# Reading a minibinder's interface, side chain by side chain

The starting design is a 63-residue minibinder that lays two helices across the strands and loops of its target, a low copy number virion structural protein from Bacillaceae.

Target sequence: MSFGANVVVGGEIDRVGRLGGGRLDYPFMPTKTVPYIKGKILEVLGTLGHFDIQFIPDFDIELVSVAVGASRYHSFDNWSLFIGDDHKNNYIFDEIYTKDLPEGAYLMAVKTVKAGTPITFRFDNKGGQSKYVWINFQCLRDNPNK

Starting binder: GDEEARERLRRLFREHHRQMREILEELEETGDEDEAERRLNRLAVRNFRELLQILREWRERNQ

The predicted pose of the binder on its target:
């Protein structure tokens, strides 16, 4: 089942909400004020398997949203996001299939991430097609001046 | 209230994804990753600022 443009708004998409996605009615209370955006284009090779992007912040952040996109999709391609080690309890979302959320943007409840903690986006190329994948980590940080 | 904010976010994300996909599809044709990254970053900054404004207004109504 596809959600069209497939927008995640604080757990409105049951699958993301049930799998650890944020909800807008949970404490959506950012304490940081300075936008910090990190984006990366990943060239996904025409082979099966996982292609990972890690973002390791040098300072504490609040992760507000993750926007993702791809230049082409196969129904069983999927993406995952986890913070910290690759352990099931660390997944924000786990294997969201592009057939269900083909052009998803992911809005999470404010998630505090300590400096040095890796945030991993994983794309699983089930179709074996080469493509470009983009991810944008949309964060807030403290004012760098004291 | 809440449904209005959710609808605003849905429209923002749909438009953001439409534009992002156009940029990535052009990247397939051109191979120019630097230009694509520049365009994607400008788009992301614009949309994140709007996202934060929508959430700020919604939080104020629910505080």
């Amino acid at each position: 089942m596809s959600f069209g443009a497939n927008v995640v708004v604080g757990g409105e998409i049951d699958r993301v909400g049930r799998l650890g996605g944020g909800r807008l009615d949970y404490p959506f209370m950012p304490t940081k004020t300075v936008p910090y955006i990190k984006g990366k284009i990943l060239e996904v090779l025409g082979t099966l398997g996982h292609f990972d992007i890690q973002f390791i912040p040098d300072f504490d952040i609040e992760l507000v949203s993750v926007a993702v996109g791809a230049s082409r999709y196969h129904s069983f391609d999927n993406w995952s996001l986890f913070i910290g080690d690759d352990h099931k309890n660390n997944y924000i979302f786990d294997e969201i299939y592009t057939k269900d959320l083909p052009e998803g943007a992911y809005l999470m409840a404010v998630k505090t991430v300590k400096a040095g903690t890796p945030i991993t986006f994983r794309f699983d190329n089930k179709g074996g097609q080469s493509k470009y994948v983009w991810i944008n980590f949309q964060c807030l940080r403290d004012n760098p001046n004291k | 209230g809440d449904e209005e904010a959710r609808e605003r976010l849905r429209r923002l994300f749909r438009e953001h994804h439409r534009q992002m996909r156009e940029i990535l599809e052009e990247l397939e044709e051109t191979g120019d990753e630097d230009e694509a990254e520049r365009r994607l970053n400008r788009l992301a900054v614009r949309n994140f600022r709007e996202l934060l404004q929508i959430l700020r207004e919604w939080r104020e109504r629910n505080q």

The binder's first helix presents Phe13, His17, Met20, Leu24, Leu27 and Glu28, while the second contributes Glu33, Leu40, Phe48, Leu52, Leu55 and Trp58. Both helices meet the target's Trp134. All structures and outcomes here come from a structural model, so they are plausible predictions that no measurement has checked.

Each candidate makes replacements in the parent sequence, the best binder so far.

## 1. Arg6Lys, Glu37Arg and Phe48Leu

The binder's Arg6 and Glu37 only graze the target, while Phe48 nestles against target Pro35, Ile37, Val64, Gln138 and Cys139. Would these replacements hurt binding?

Yes, they are predicted to hurt badly, leaving no reliable bound arrangement. Leucine may be too small for the ring's place, though the charge reversal at 37 could also matter.

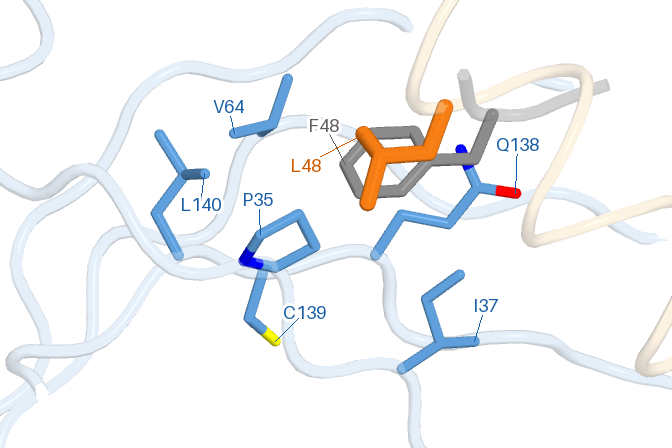
Phe48Leu near target Pro35, Ile37 and Val64, with the old side chain gray, the new one orange and target residues blue. Each close-up shows one of several predicted models, with close polar atoms joined by dashes; the text follows the consensus of the predictions, so the two can differ.

## 2. Arg10Met and Ala36Leu

Binder Arg10 brushes target Val7, and Ala36, on the second helix, brushes target Ile41. What should we expect from greasier side chains here?

Binding is likely much impaired, and the model cannot place the binder with confidence. Such light original contacts do not explain the loss.

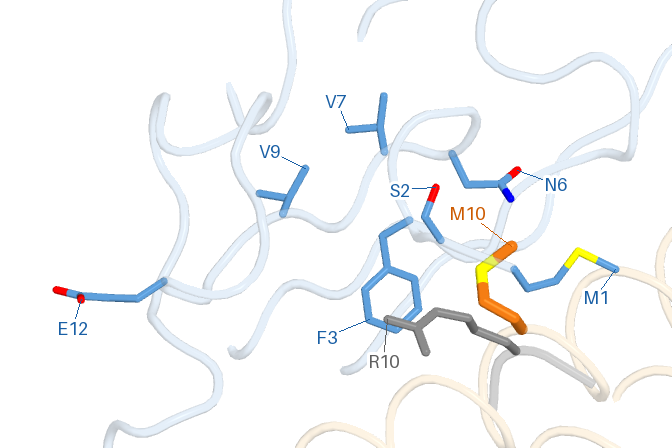
Arg10Met beside target Phe3, Val7 and Val9.

## 3. Leu9Phe, Leu40Ile and Phe48Tyr

Binder Leu9 lies at the interface's edge, Leu40 rests on target Ile41 and Trp134, and Phe48 covers the patch around target Val64. Are these modest replacements an improvement?

No, they are a large predicted step backward, with no dependable docking. Tyrosine's hydroxyl or isoleucine's branching near the backbone may disturb a close fit.

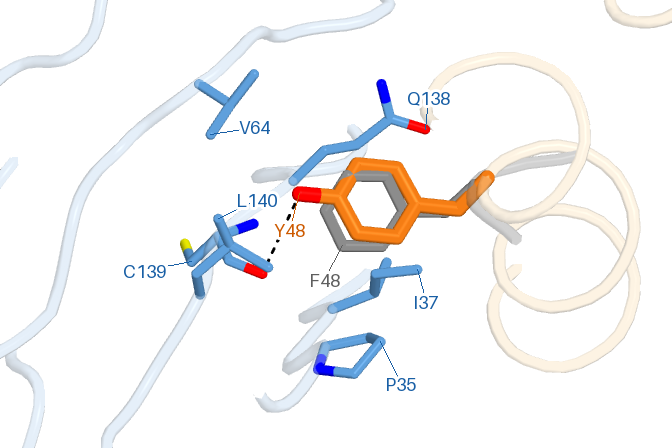
Phe48Tyr among target Pro35, Val64 and Gln138.

## 4. Phe13Asn and Leu24Ala

Binder Phe13 contacts target Val7, Ala105 and Leu107, and binder Leu24 covers target Gly69, Ala70, Ser71 and Trp134. Would shrinking both weaken the hold?

Yes, severely, according to the prediction, which finds no convincing complex. Both replacements remove nonpolar surface that probably helps seat the first helix.

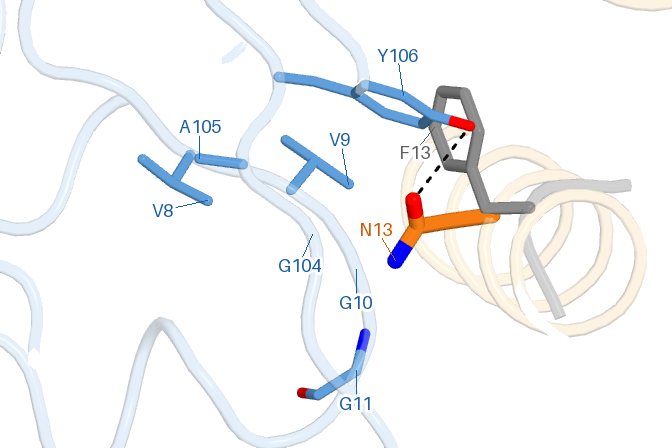
Phe13Asn near target Val8, Val9 and Ala105.

## 5. Arg6Tyr, Arg10Gly and Leu27Lys

The two binder arginines are peripheral, whereas Leu27 leans on target Ile41 and Tyr132. How should this candidate compare with the parent sequence?

It likely binds far less well, and its placement is uncertain. Lysine may bring charge into a nonpolar contact, and flexible glycine may loosen the helix.

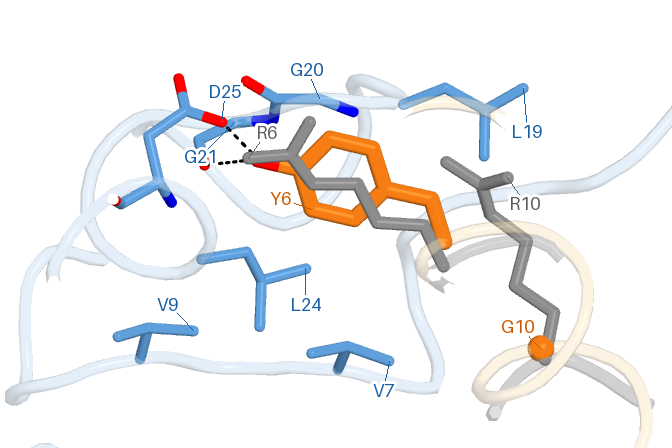
Arg6Tyr and Arg10Gly near target Val7, Val9 and Leu24.

## 6. Arg6His, Leu9Trp and Leu40Trp

Binder Arg6 and Leu9 skim target Val9 and Leu24, while binder Leu40 meets target Ile41 and Trp134. Do rings at these positions improve matters?

No, predicted binding falls sharply, and no clear arrangement emerges. The tryptophans may need more room than the leucines leave.

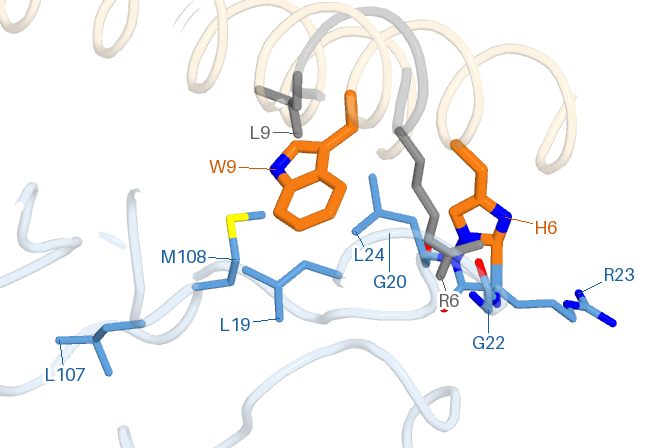
Arg6His and Leu9Trp near target Leu24 and Leu107.

## 7. Leu9Val and His17Met

Binder Leu9 makes only glancing contact, but His17 hydrogen-bonds to the target backbone at Glu103, Gly104 and Ala105. Would replacing them do harm?

Yes, the expected harm is large, with no trustworthy fit. Methionine cannot reproduce histidine's hydrogen bonds, a plausible cause, although valine's poor helix formation may contribute.

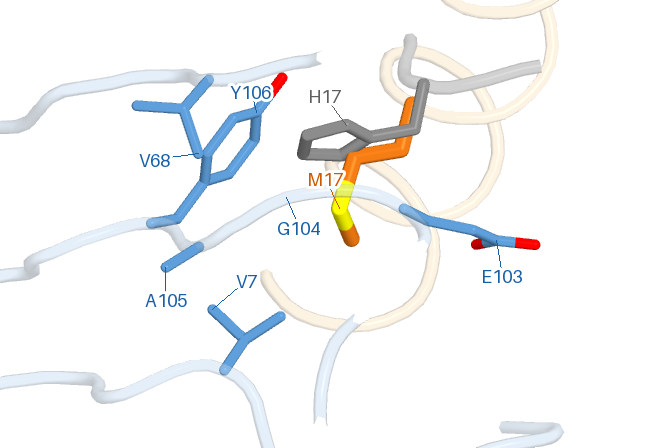
His17Met beside target Glu103, Gly104 and Ala105.

## 8. Arg14Asn and Leu52Gln

Binder Arg14 just reaches target Phe3, Gly4 and Ala5, and binder Leu52 sits against target Leu140. What follows when both become amides?

Binding is likely much weaker, and the binder finds no definite seat. Polar glutamine may be a poor partner for a hydrophobic patch.

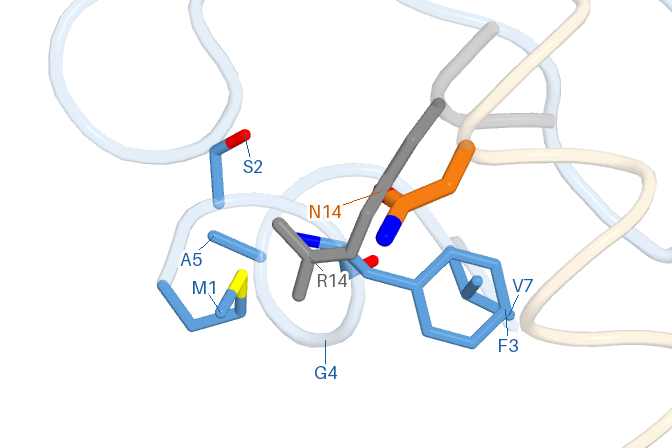
Arg14Asn near target Phe3, Gly4 and Ala5.

## 9. Arg6Glu, Glu28Ala and Trp58Tyr

Binder Glu28 hydrogen-bonds to target Ser71 and forms a salt bridge with target Arg72. Binder Trp58 rests on target Leu24, which binder Arg6 grazes. Is this candidate a step forward?

No, it is predicted to be far worse, with its position unresolved. Losing the glutamate's polar bonds is one plausible cause, but the three replacements cannot be separated.

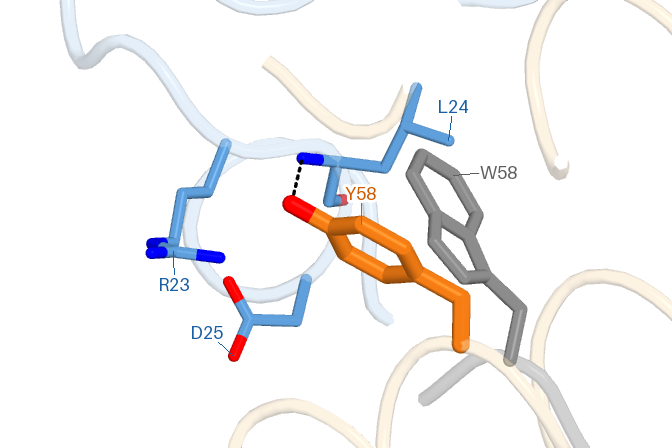
Trp58Tyr beside target Arg23, Leu24 and Asp25.

## 10. Leu9Gln and Glu28Asp

Binder Leu9 is marginal, while Glu28 touches target Tyr132 as well as Ser71 and Arg72. Would a polar residue at 9 and a shorter acid at 28 hurt?

Yes, they are predicted to hurt. Binder Asp28 keeps the salt bridge but loses the hydrogen bond to target Ser71 and the contact with Tyr132, suggesting that reach matters alongside charge. Binder Gln9 only brushes target Leu24, and binder Arg21 loses its salt bridge to target Glu103.

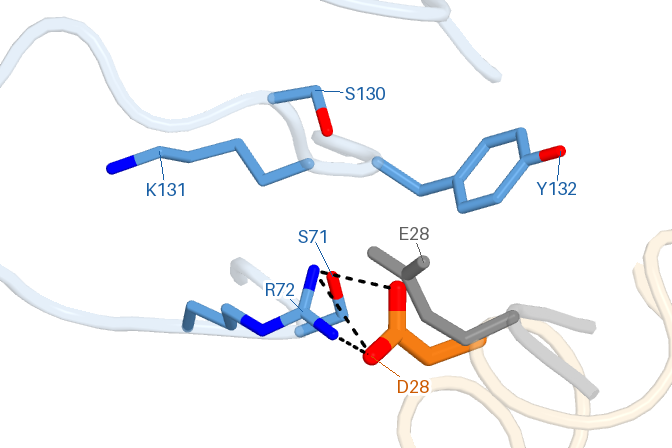
Glu28Asp beside target Ser71, Arg72 and Tyr132.

## 11. Leu27Val, Leu55Ile and Gln63Glu

Binder Leu27 spans target Ile41 and Tyr132, and binder Leu55 spans target Phe28 and Leu107. The binder's terminal Gln63 has no lasting partner. How should this candidate fare?

Binding is likely impaired. Binder Val27 retains only target Tyr132, and Ile55 only target Phe28. Leucine's shape seems to bridge neighbors better than side chains that branch nearer the backbone.

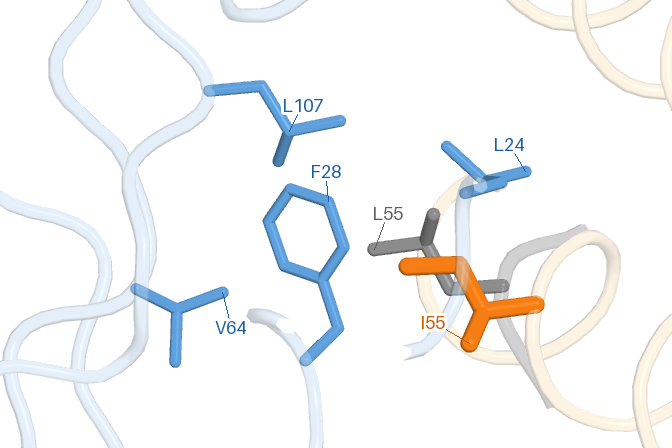
Leu55Ile near target Phe28 and Leu107.

## 12. Leu40Phe and Leu55Ile

These binder leucines meet the target at Ile41 and Trp134, and at Phe28 and Leu107, respectively. Does the new pair improve on them?

No, it is a major predicted setback, without a credible complex. Because the binder still docks with Ile55 in candidate 11, suspicion falls on the bulky ring at 40.

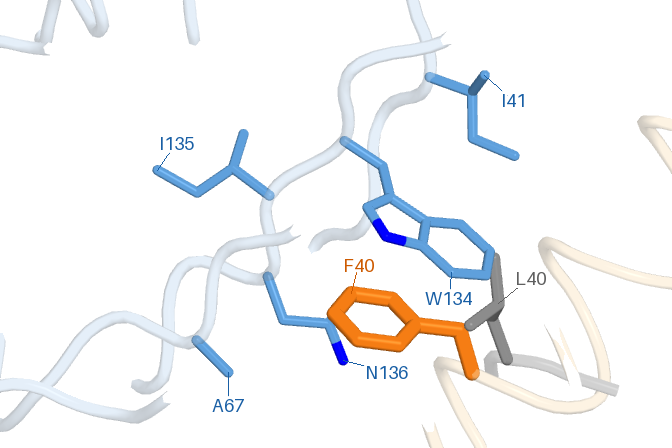
Leu40Phe near target Ile41, Trp134 and Asn136.

## 13. Glu25Phe, Leu40His and Leu52Met

Binder Glu25 skims target Ser71, Leu40 lies on target Ile41 and Trp134, and Leu52 meets target Leu140. Would these replacements hurt?

No, they should actually help, and this becomes the parent sequence. Binder His40 keeps leucine's partners, adds target Gly39 and Lys40, and hydrogen-bonds to target Asn136. Binder Met52 reaches target Phe28, while Phe25 has no persistent contact. Histidine's compact, polar ring may suit this spot, though its contribution is not isolated.

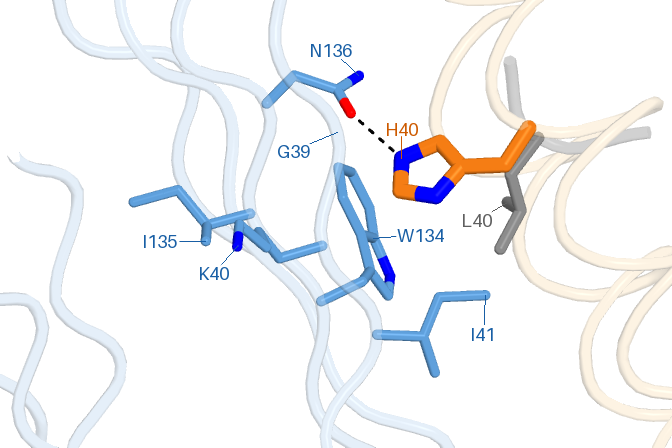
Leu40His among target Gly39, Ile41, Trp134 and Asn136.

## 14. His40Leu, Asn41Met and Met52Leu

Binder His40 bonds to target Asn136, Met52 touches target Phe28, and Asn41 hardly reaches target Gly39. What should restoring both leucines and adding methionine at 41 do?

Binding likely improves, and this candidate becomes the parent sequence. The binder shifts, the leucines regain their original partners, and Met41 settles on target Ile37. Binder Met20 also regains target Val68. The new nonpolar contact at 41 plausibly helps, and the histidine's hydrogen bond appears dispensable.

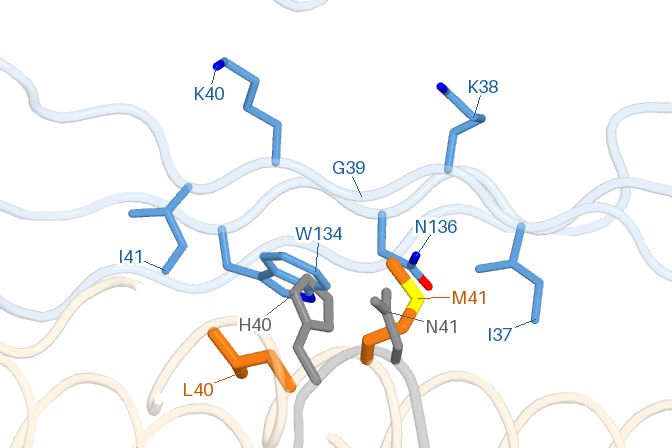
His40Leu and Asn41Met near target Ile37, Ile41 and Trp134.

## 15. Glu33Lys and Asn47Glu

Binder Glu33 rests on target Tyr132, close to the like charge of target Glu43, and binder Asn47 has no regular partner. Is this pair an improvement?

Yes, an improvement is predicted, and both replacements carry forward. Binder Lys33 keeps the tyrosine contact and forms a salt bridge with target Glu43, while Glu47 merely grazes target Gln138. Turning repulsion into attraction is the likelier explanation, though neither replacement is tested alone.

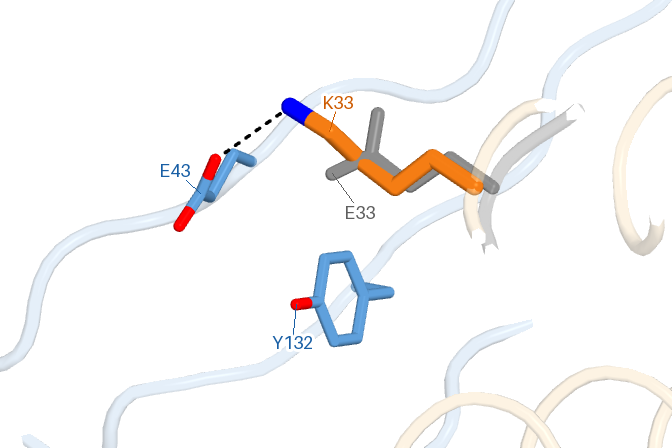
Glu33Lys beside target Glu43 and Tyr132.

## 16. His17Val, Met20Asn and Leu40Gln

Binder His17 now hydrogen-bonds to target Tyr73 and the backbone of Pro102, while binder Met20 and Leu40 both press on target Trp134. Would replacing all three cost anything?

Yes, the predicted cost is heavy, and no reliable placement remains. Valine cannot make those bonds, and the two amides probably weaken the nonpolar cover over the tryptophan.

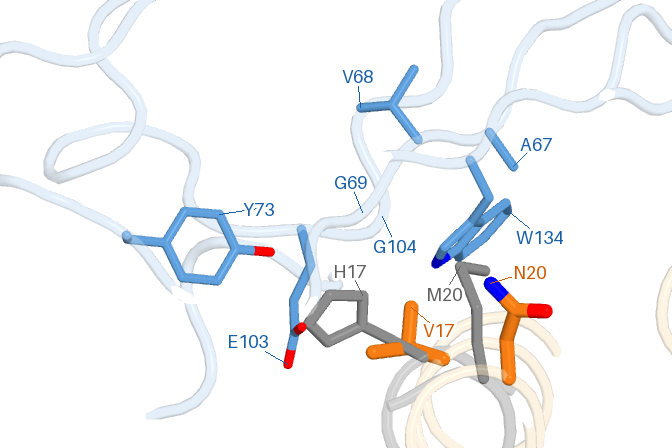
His17Val and Met20Asn near target Val68, Tyr73 and Trp134.

## 17. Leu40Phe, Phe48Tyr and Leu52Gly

Along the binder's second helix, Leu40 meets target Ile41 and Trp134, Phe48 covers the target's Val64 patch, and Leu52 now touches target Phe28. What outcome should we expect?

Binding is likely far poorer, with no well-defined complex. Crowding at 40 and 48 would fit earlier candidates, and glycine may sacrifice both packing and helix stability.

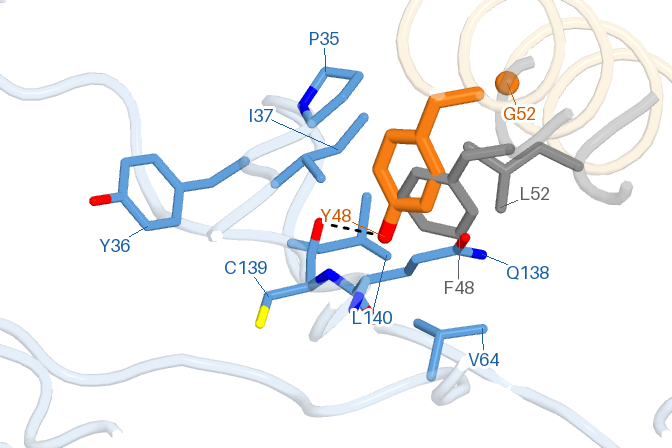
Phe48Tyr and Leu52Gly near target Pro35, Val64 and Leu140.

## What does this target want from a binder?

The best design is candidate 15, which carries Glu25Phe, Glu33Lys, Asn41Met and Asn47Glu. Its interface is confidently modelled, and it is predicted to bind far better than the start.

Final binder: GDEEARERLRRLFREHHRQMREILFELEETGDKDEAERRLMRLAVREFRELLQILREWRERNQ

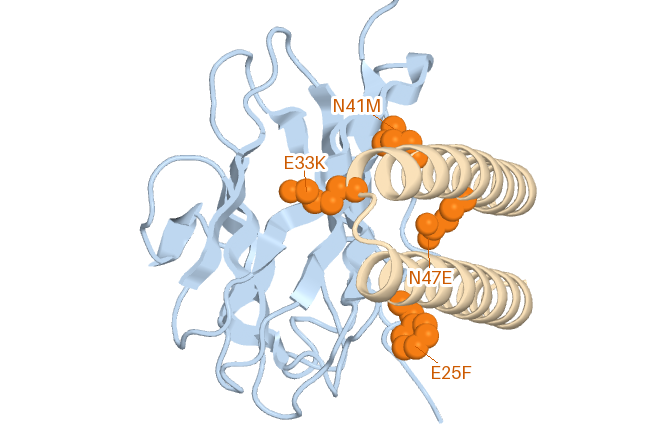
The final complex, with the target pale blue, the binder pale orange and side chains that differ from the start as orange spheres.

The predictions favor a closely fitted nonpolar center, with binder Met20, Leu24, Leu40 and Met41 around target Trp134, and binder Leu27 bridging target Ile41 and Tyr132. They also favor phenylalanine at binder positions 13 and 48, and binder Leu52, Leu55 and Trp58 around target Phe28. Histidine at 40 and methionine at 52 appear acceptable.

Among polar contacts, they favor binder His17 for hydrogen bonds, a full-length Glu28 for target Ser71 and Arg72, and a positive charge at 33 facing target Glu43.

Because every candidate combines replacements, the warnings are inferences. The predictions argue against phenylalanine or tryptophan at binder position 40, leucine or tyrosine at 48, nonpolar residues at 17, and shorter side chains at 28. They also discourage trading the nonpolar contacts for tiny side chains, amides or lysine.